Engineer: The target is a bacterial DUF985 domain-containing protein: MPGTAERLGLEPHPEGGSFRRTWTAPAADDGRPRATAILFLLATGESSAWHTVDADELWLWHGPGRLRLQVGDDVVELGPEHVQALVPAGVRQRAEPVDGEVLVSCVVSPGFEWAGFTLDGPPA

The starting binder is a nanobody: AVQLQASGGGFVQPGGSLRLSCAASGFTFSRYLMGWFRQAPGKEREFVSAISPNSDFSYYADSVKGRFTISRDNSKNTVYLQMNSLRAEDTATYYCAADRRGPQGLFDYDYWGQGTQVTVSS

Here is the predicted structure of the unmutated complex.
């Protein structure tokens, strides 16, 4: 059976895990999309390395596993009791699965661009 | 008009080295992630390597890790691929591509070059 990343058409992300862009909103006057969304998968043993994004990022949990999300100095666990969390622009973030693979959506507003993405260390 | 002009391909023996270059114009190069892809005849295009706008990170397909090195010079609007320890299976047309806003899934880069041929043969 093909794994979840293959079934969903996901590609490796430089922070770790696998992703695919699913939505790019219309651009604002400065040419930057108002938002972007991705599917993002962390399999057992993977993690999202410490990184920052120059825009707000909303994490939306889809399961089946739970996700440990570090937001600066705070820790949030996403799962059936807490299904979304916001990482403000410029705040360092990191994530890892707790109990098996976990799929999320990540929405970035204004839309994600590589020039606004900073990776603090190598992916897991 | 956007242009990505790849060059540096050629014929090389197994174990040899080549350095590919891709000169860019028509867009703000320093804001874009640059990538290299390749396609052999009768095969699907595959990812080779990518490098962030300021060279903060780079990443590679498993098949080329340790043998290929991506780099860029933003003052020259050029991305490079140093290919060492070349093998017959590296024979392909190599394409550079530029992407501003991610993600890279399903080869959804904004701009593509015409490619340069690399042939590894005894």
């Amino acid at each position: 059976m093909p794994g979840t990343a293959e079934r969903l058409g996901l590609e490796p992300h430089p922070e770790g895990g696998s992703f695919r862009r699913t939505w790019t909103a219309p651009a604002a006057d400065d040419g930057r999309p108002r938002a972007t969304a991705i599917l993002f998968l962390l399999a057992t043993g993977e993690s999202s390395a410490w990184h920052t994004v120059d825009a707000d990022e909303l994490w939306l949990w889809h399961g089946p596993g739970r996700l440990r999300l570090q937001v600066g100095d705070d820790v949030v666990e996403l799962g059936p009791e807490h299904v979304q969390a916001l990482v403000p622009a410029g705040v360092r973030q990191r994530a890892e699965p707790v109990d098996g693979e976990v799929l999320v959506s990540c929405v970035v507003s204004p839309g994600f661009e590589w020039a606004g993405f900073t990776l603090d260390g190598p992916p897991a | 008009a956007v242009q990505l002009q790849a060059s540096g391909g050629g014929f090389v023996q197994p174990g040899g080295s080549l350095r590919l270059s891709c000169a860019a114009s028509g867009f703000t190069f320093s804001r874009y992630l640059m990538g290299w892809f390749r396609q052999a005849p009768g095969k699907e295009r595959e990812f080779v390597s990518a490098i962030s706008p300021n060279s903060d990170f780079s990443y590679y397909a498993d098949s080329v890790k340790g043998r290929f090195t991506i780099s860029r010079d933003n003052s020259k609007n050029t991305v490079y691929l140093q290919m060492n320890s070349l093998r017959a299976e590296d024979t392909a047309t190599y394409y550079c591509a530029a992407d501003r806003r991610g993600p890279q899934g399903l080869f959804d880069y904004d701009y593509w070059g015409q490619g340069t041929q690399v042939t590894v043969s005894s």

Where do they meet?

Analyst: All structures and binding changes here are computed, not measured. Numbering runs sequentially along each chain, with no antibody scheme. The site centres on target Trp114, which touches binder Leu33 in CDR1 and Pro53 and Phe57 in CDR2, and hydrogen-bonds with Asp99 and the Arg100 backbone in CDR3. Binder Arg31 and Arg100 form salt bridges with target Glu113, while CDR3 continues toward target Phe19 and Arg21.

Engineer: If the binder acquires Tyr59Pro in the first round, which way does binding move?

Analyst: Probably nowhere; the prediction stays flat. Either residue at this CDR2 position rests against target Pro14, so the aromatic ring seems dispensable. Binder Asp56 also gains packing and a hydrogen bond to the backbone of target Leu119, without net benefit. The edit is not kept.

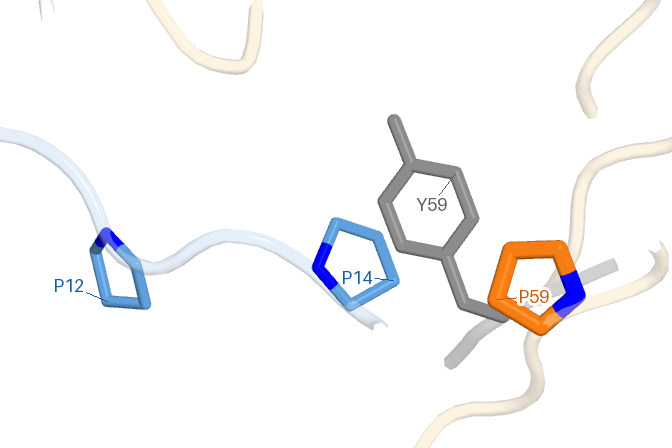
Tyr59Pro near target Pro12 and Pro14, with the old side chain gray, the new one orange and target residues blue. In every panel, a dashed line is a polar contact in that particular model; a bond that most other predictions lack is treated as absent in the text.

Engineer: Is binding worse or better with Leu33Trp in CDR1?

Analyst: Far worse, by prediction. Leucine lies against target Trp114, whereas the variant cannot be placed reliably on the target. The large indole probably lacks room there.

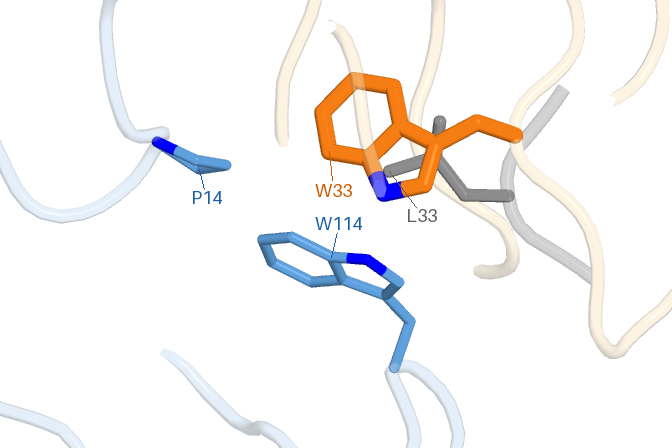
Leu33Trp with target Pro14 and Trp114.

Engineer: What does Gly102Thr in CDR3 do to binding?

Analyst: Predicted binding weakens. Threonine keeps glycine's backbone hydrogen bond to target Arg21 and adds packing against Phe19 and Arg21. The contacts don't explain the loss, but a branched side chain may strain a turn that glycine makes easily.

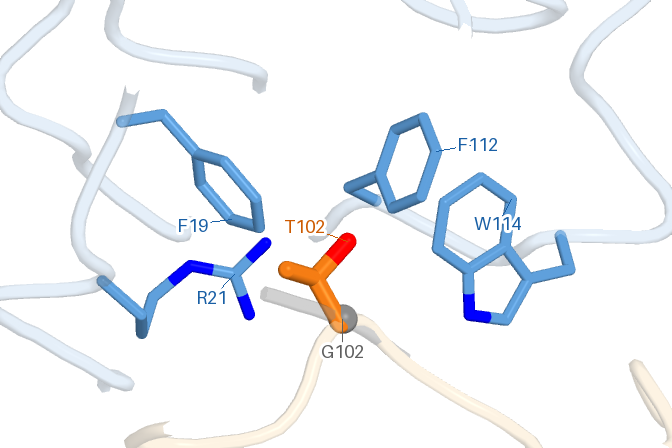
Gly102Thr among target Phe19, Arg21, Phe112 and Trp114.

Engineer: Suppose CDR3 takes Gln104Arg. Where does binding go?

Analyst: Upward, the prediction says, so the edit enters the parent sequence. Glutamine has no consistent partner, while arginine lies against target Arg21. Binder Arg101 also gains contact with target Phe112 and approaches Arg32. Arginines can stack, and the added packing may outweigh the repulsion between positive charges.

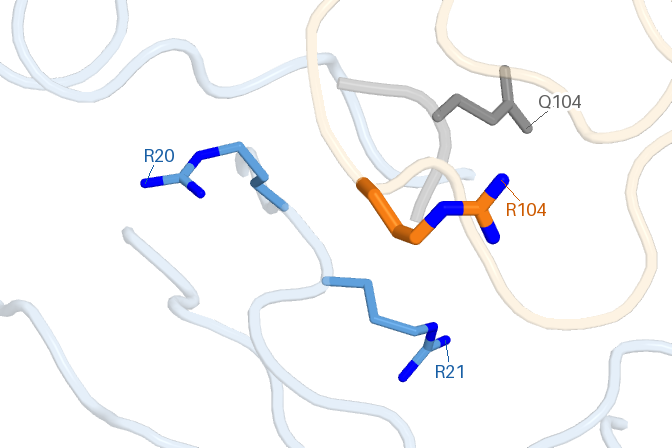
Gln104Arg near target Arg20 and Arg21, with the old binder laid onto the new pose.

Engineer: Is Phe107Leu, further along CDR3, better or worse?

Analyst: Neither; computed binding is about the same, and phenylalanine stays. Its backbone hydrogen-bonds to target Glu11, which leucine only grazes. That bond apparently contributes little.

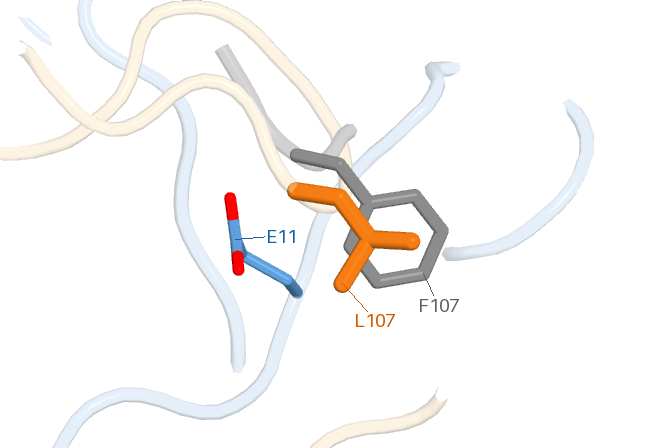
Phe107Leu beside target Glu11.

Engineer: What consequence does Gly102Leu have?

Analyst: Modelled binding becomes much weaker. The backbone bond to target Arg21 survives, and leucine reaches target His13, Phe19, Ile38, Phe112 and Trp114. Binder Asp108 gains a salt bridge to target Arg21, while binder Arg101 leaves target Arg32 and Phe112 for hydrogen bonds with Gly31 and Trp114. As with threonine, extra contact accompanies a worse result, suggesting the loop depends on glycine's size or flexibility.

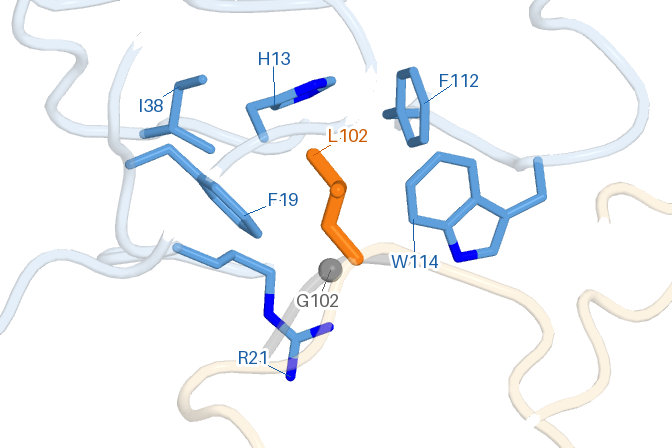
Gly102Leu among target His13, Phe19, Arg21, Ile38, Phe112 and Trp114.

Engineer: If the parent sequence acquires Arg101Pro next door, which direction does binding take?

Analyst: Steeply downward, in the prediction. Arginine touches target Pro33, Phe112 and Glu113 and forms a salt bridge with that glutamate, despite the nearby positive Arg32. With proline, no dependable bound arrangement emerges. Losing the long, charged side chain and constraining the backbone could both contribute.

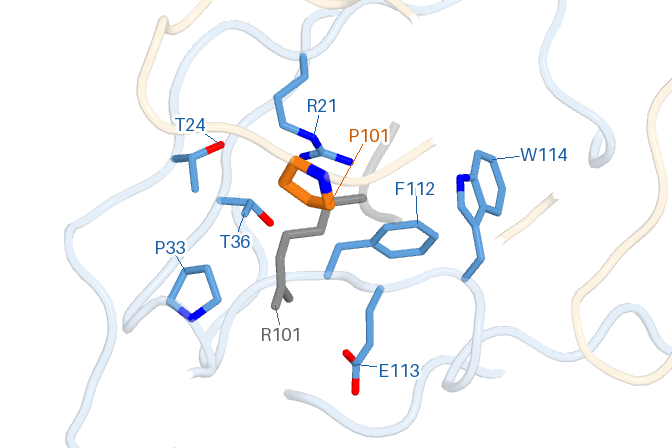
Arg101Pro laid onto the earlier design's pose, near target Pro33, Phe112, Glu113 and Trp114.

Engineer: Is binding worse or better with Ser52Gly in CDR2?

Analyst: Far better, as computed, and the edit is carried forward. Neither residue makes a lasting contact with the target, so the contacts offer no explanation. Glycine might help CDR2 settle its Pro53 and Phe57 against target Trp114.

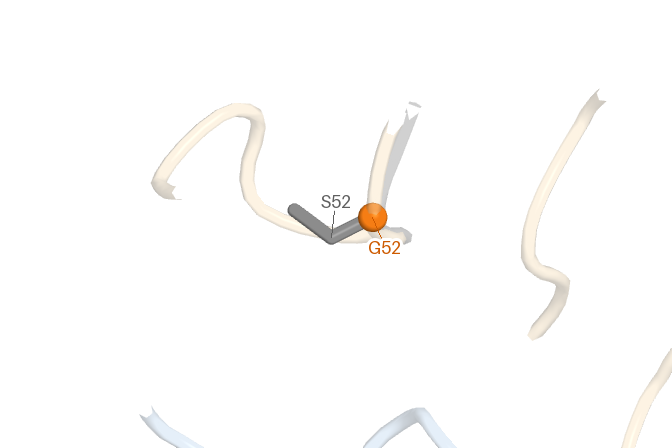
Ser52Gly, with no target residue close enough to be drawn.

Engineer: How does Leu106Asn in CDR3 affect binding?

Analyst: Binding is predicted to strengthen, so this joins the parent sequence too. Leucine presses against target Glu11, whereas asparagine only brushes Gly9 and Glu11. A polar amide may suit the neighbourhood of a carboxylate better than a hydrocarbon does.

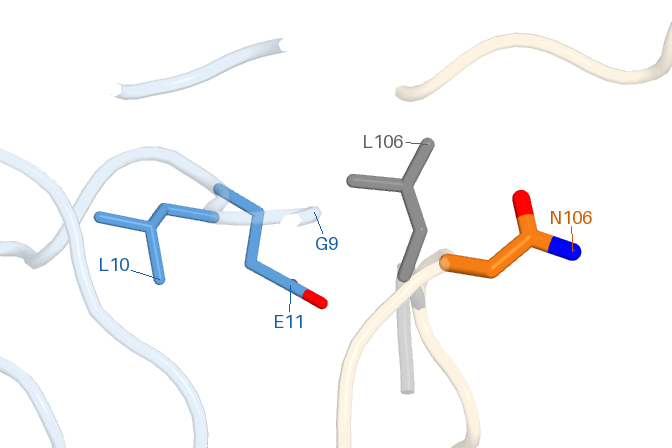
Leu106Asn near target Gly9, Leu10 and Glu11.

Engineer: With Asp99Phe in CDR3, which way would binding move?

Analyst: A large fall is expected. Aspartate hydrogen-bonds to target Trp114, and the variant has no trustworthy placement. Phenylalanine's side chain cannot make that bond and adds bulk, either of which could disrupt the site.

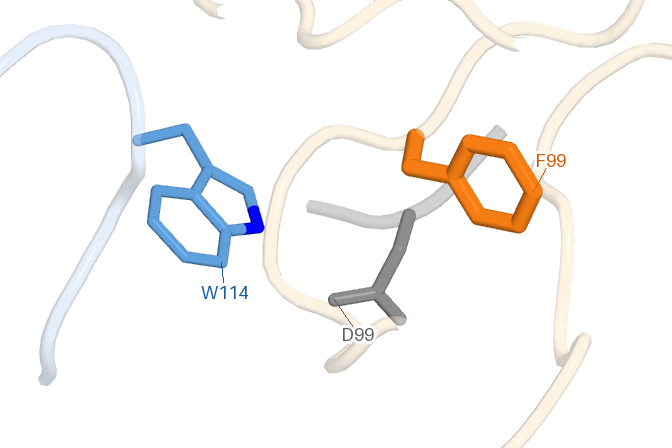
Asp99Phe beside target Trp114.

Engineer: Does Phe107Ile leave binding better or worse?

Analyst: Worse, by prediction. Isoleucine retains the backbone bond to target Glu11 but loses the packing phenylalanine now makes there. Elsewhere, binder Phe47 and Tyr59 reach target Pro12, Tyr59 also meets target His13, and binder Pro53 leaves target Ala115. Since leucine is tolerated, albeit in an earlier parent sequence, branching next to the backbone may be the difficulty.

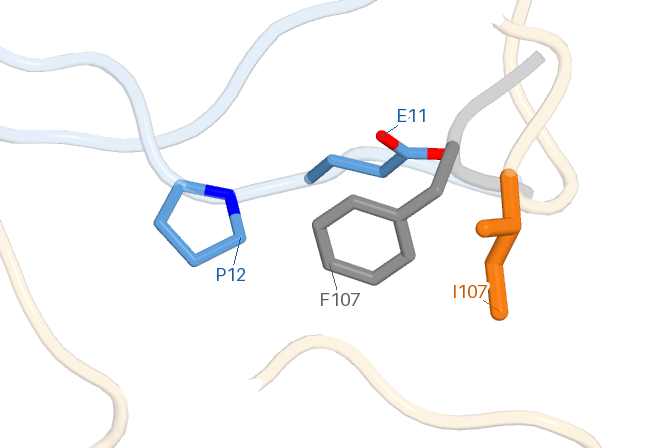
Phe107Ile with target Glu11 and Pro12.

Engineer: What follows from Gly105Asp in the same loop?

Analyst: Computed binding weakens. Glycine skims target Gly9, Glu11 and Arg20, while aspartate rests on Arg20 without forming a salt bridge. Lost flexibility or the negative charge of nearby Glu11 may cost more than that contact returns.

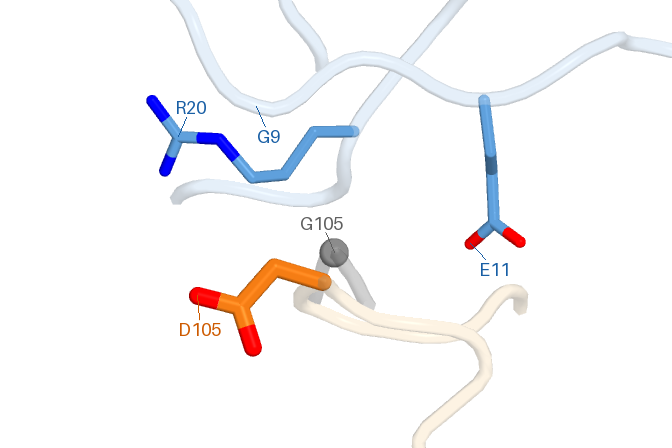
Gly105Asp near target Gly9, Glu11 and Arg20.

Engineer: Imagine Leu33Val in the parent sequence. Where does binding head?

Analyst: Downward, according to the prediction. Valine still touches target Trp114, but binder Pro53 loses target Ala115. With tryptophan also unfavourable, this position seems to need leucine's size and shape.

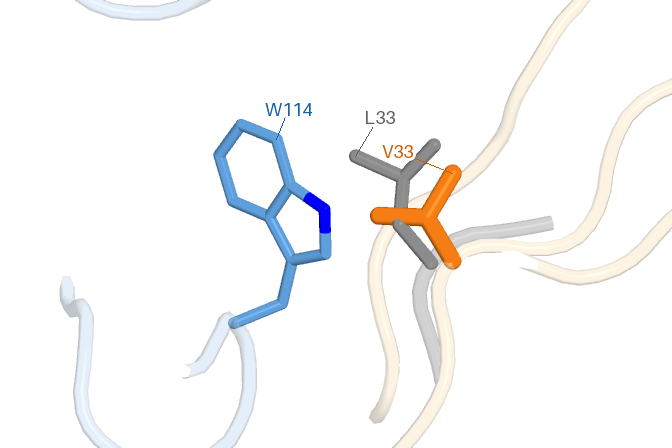
Leu33Val beside target Trp114.

Engineer: Is binding worse or better with Phe57Arg in CDR2?

Analyst: Worse, as modelled. Phenylalanine nestles among target Pro14, Trp114, Phe117 and Leu119. Arginine keeps only Leu119, adding Pro123 and a hydrogen bond to the Gly121 backbone. Binder Asn54 gains hydrogen bonds to the target backbone at Ala115 and Phe117, binder Tyr59 meets target Pro12, and binder Pro53 loses Ala115. These gains apparently cannot replace a ring in a hydrophobic patch.

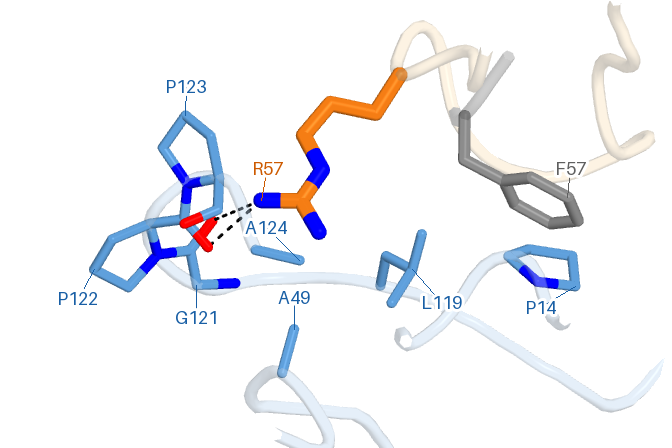
Phe57Arg with target Pro14, Leu119, Gly121 and Pro123.

Engineer: What is the effect of Pro103Gln in CDR3?

Analyst: Predicted binding becomes far weaker. Proline sits against target Glu11 and Phe19 and pairs backbone to backbone with Arg21. Glutamine only grazes target Phe19, Arg21 and Trp114. Binder Arg101 gains a backbone bond to Arg21, but binder Arg104's charge moves away from it and binder Phe107 loses Glu11. Proline's rigidity probably organises this stretch.

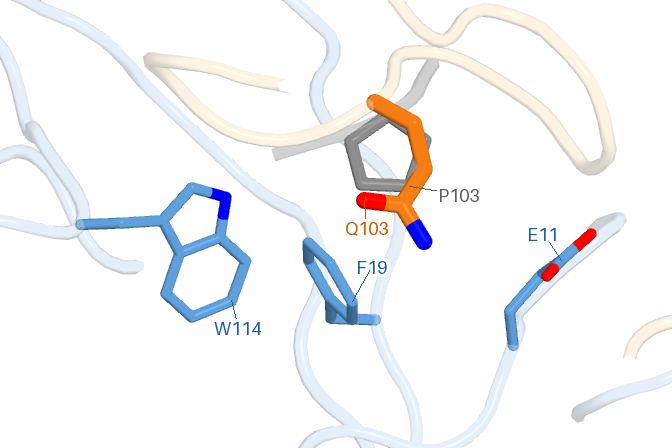
Pro103Gln near target Glu11, Phe19 and Trp114.

Engineer: If CDR3 acquires Arg100Tyr, which way does binding move?

Analyst: It is expected to stay about level, so arginine remains. Tyrosine replaces the salt bridge to target Glu113 with a hydrogen bond and packing, and preserves the backbone pairing with Trp114. Positive charge appears optional here.

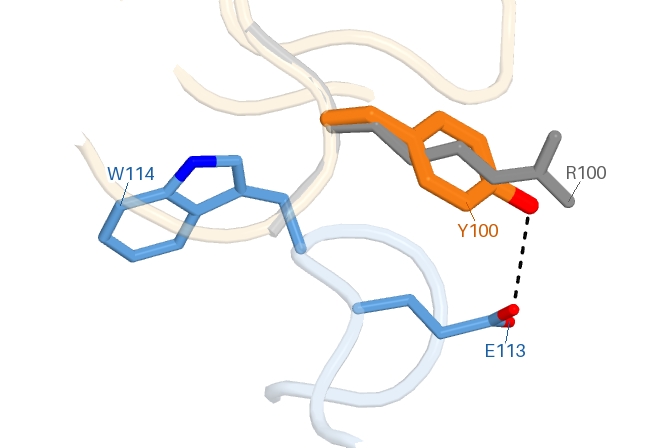
Arg100Tyr with target Glu113 and Trp114.

Engineer: Which design comes out best overall?

Analyst: Ser52Gly + Gln104Arg + Leu106Asn, with a confidently modelled interface and far better predicted binding than the start: AVQLQASGGGFVQPGGSLRLSCAASGFTFSRYLMGWFRQAPGKEREFVSAIGPNSDFSYYADSVKGRFTISRDNSKNTVYLQMNSLRAEDTATYYCAADRRGPRGNFDYDYWGQGTQVTVSS

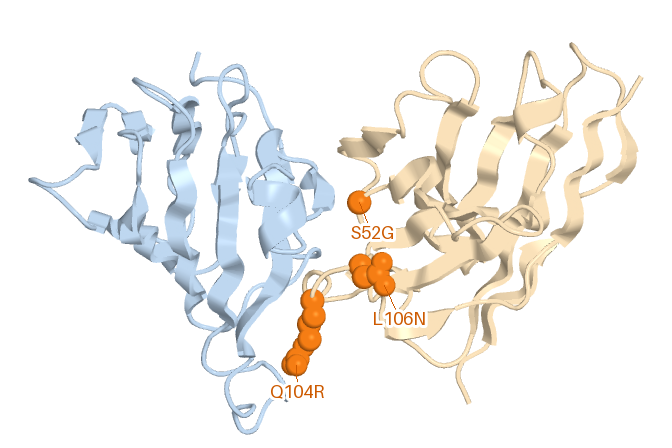
The final complex, with the target pale blue, the binder pale orange and side chains that differ from the start as orange spheres.

Engineer: What does this target want from a binder?

Analyst: The predictions favor a close fit around target Trp114: a medium-sized leucine at binder position 33, proline at 53, an aromatic ring at 57 and a hydrogen-bonding aspartate at 99. Binder arginines at 31, 100 and 101 pair with target Glu113, although tyrosine serves about as well at 100. Binder Gly102 and Pro103 appear to shape the backbone that meets target Phe19 and Arg21.

The predicted gains lie outside that core, with glycine at binder position 52, arginine at 104 and a small polar residue at 106. Position 59 tolerates proline, and 107 tolerates leucine but not isoleucine. The predictions argue against resizing Leu33, putting a charge at 57 or an acid at 105, adding bulk at 99 or 102, placing proline at 101 or removing it from 103. Extra contacts alone are a poor guide, especially where they may distort a loop.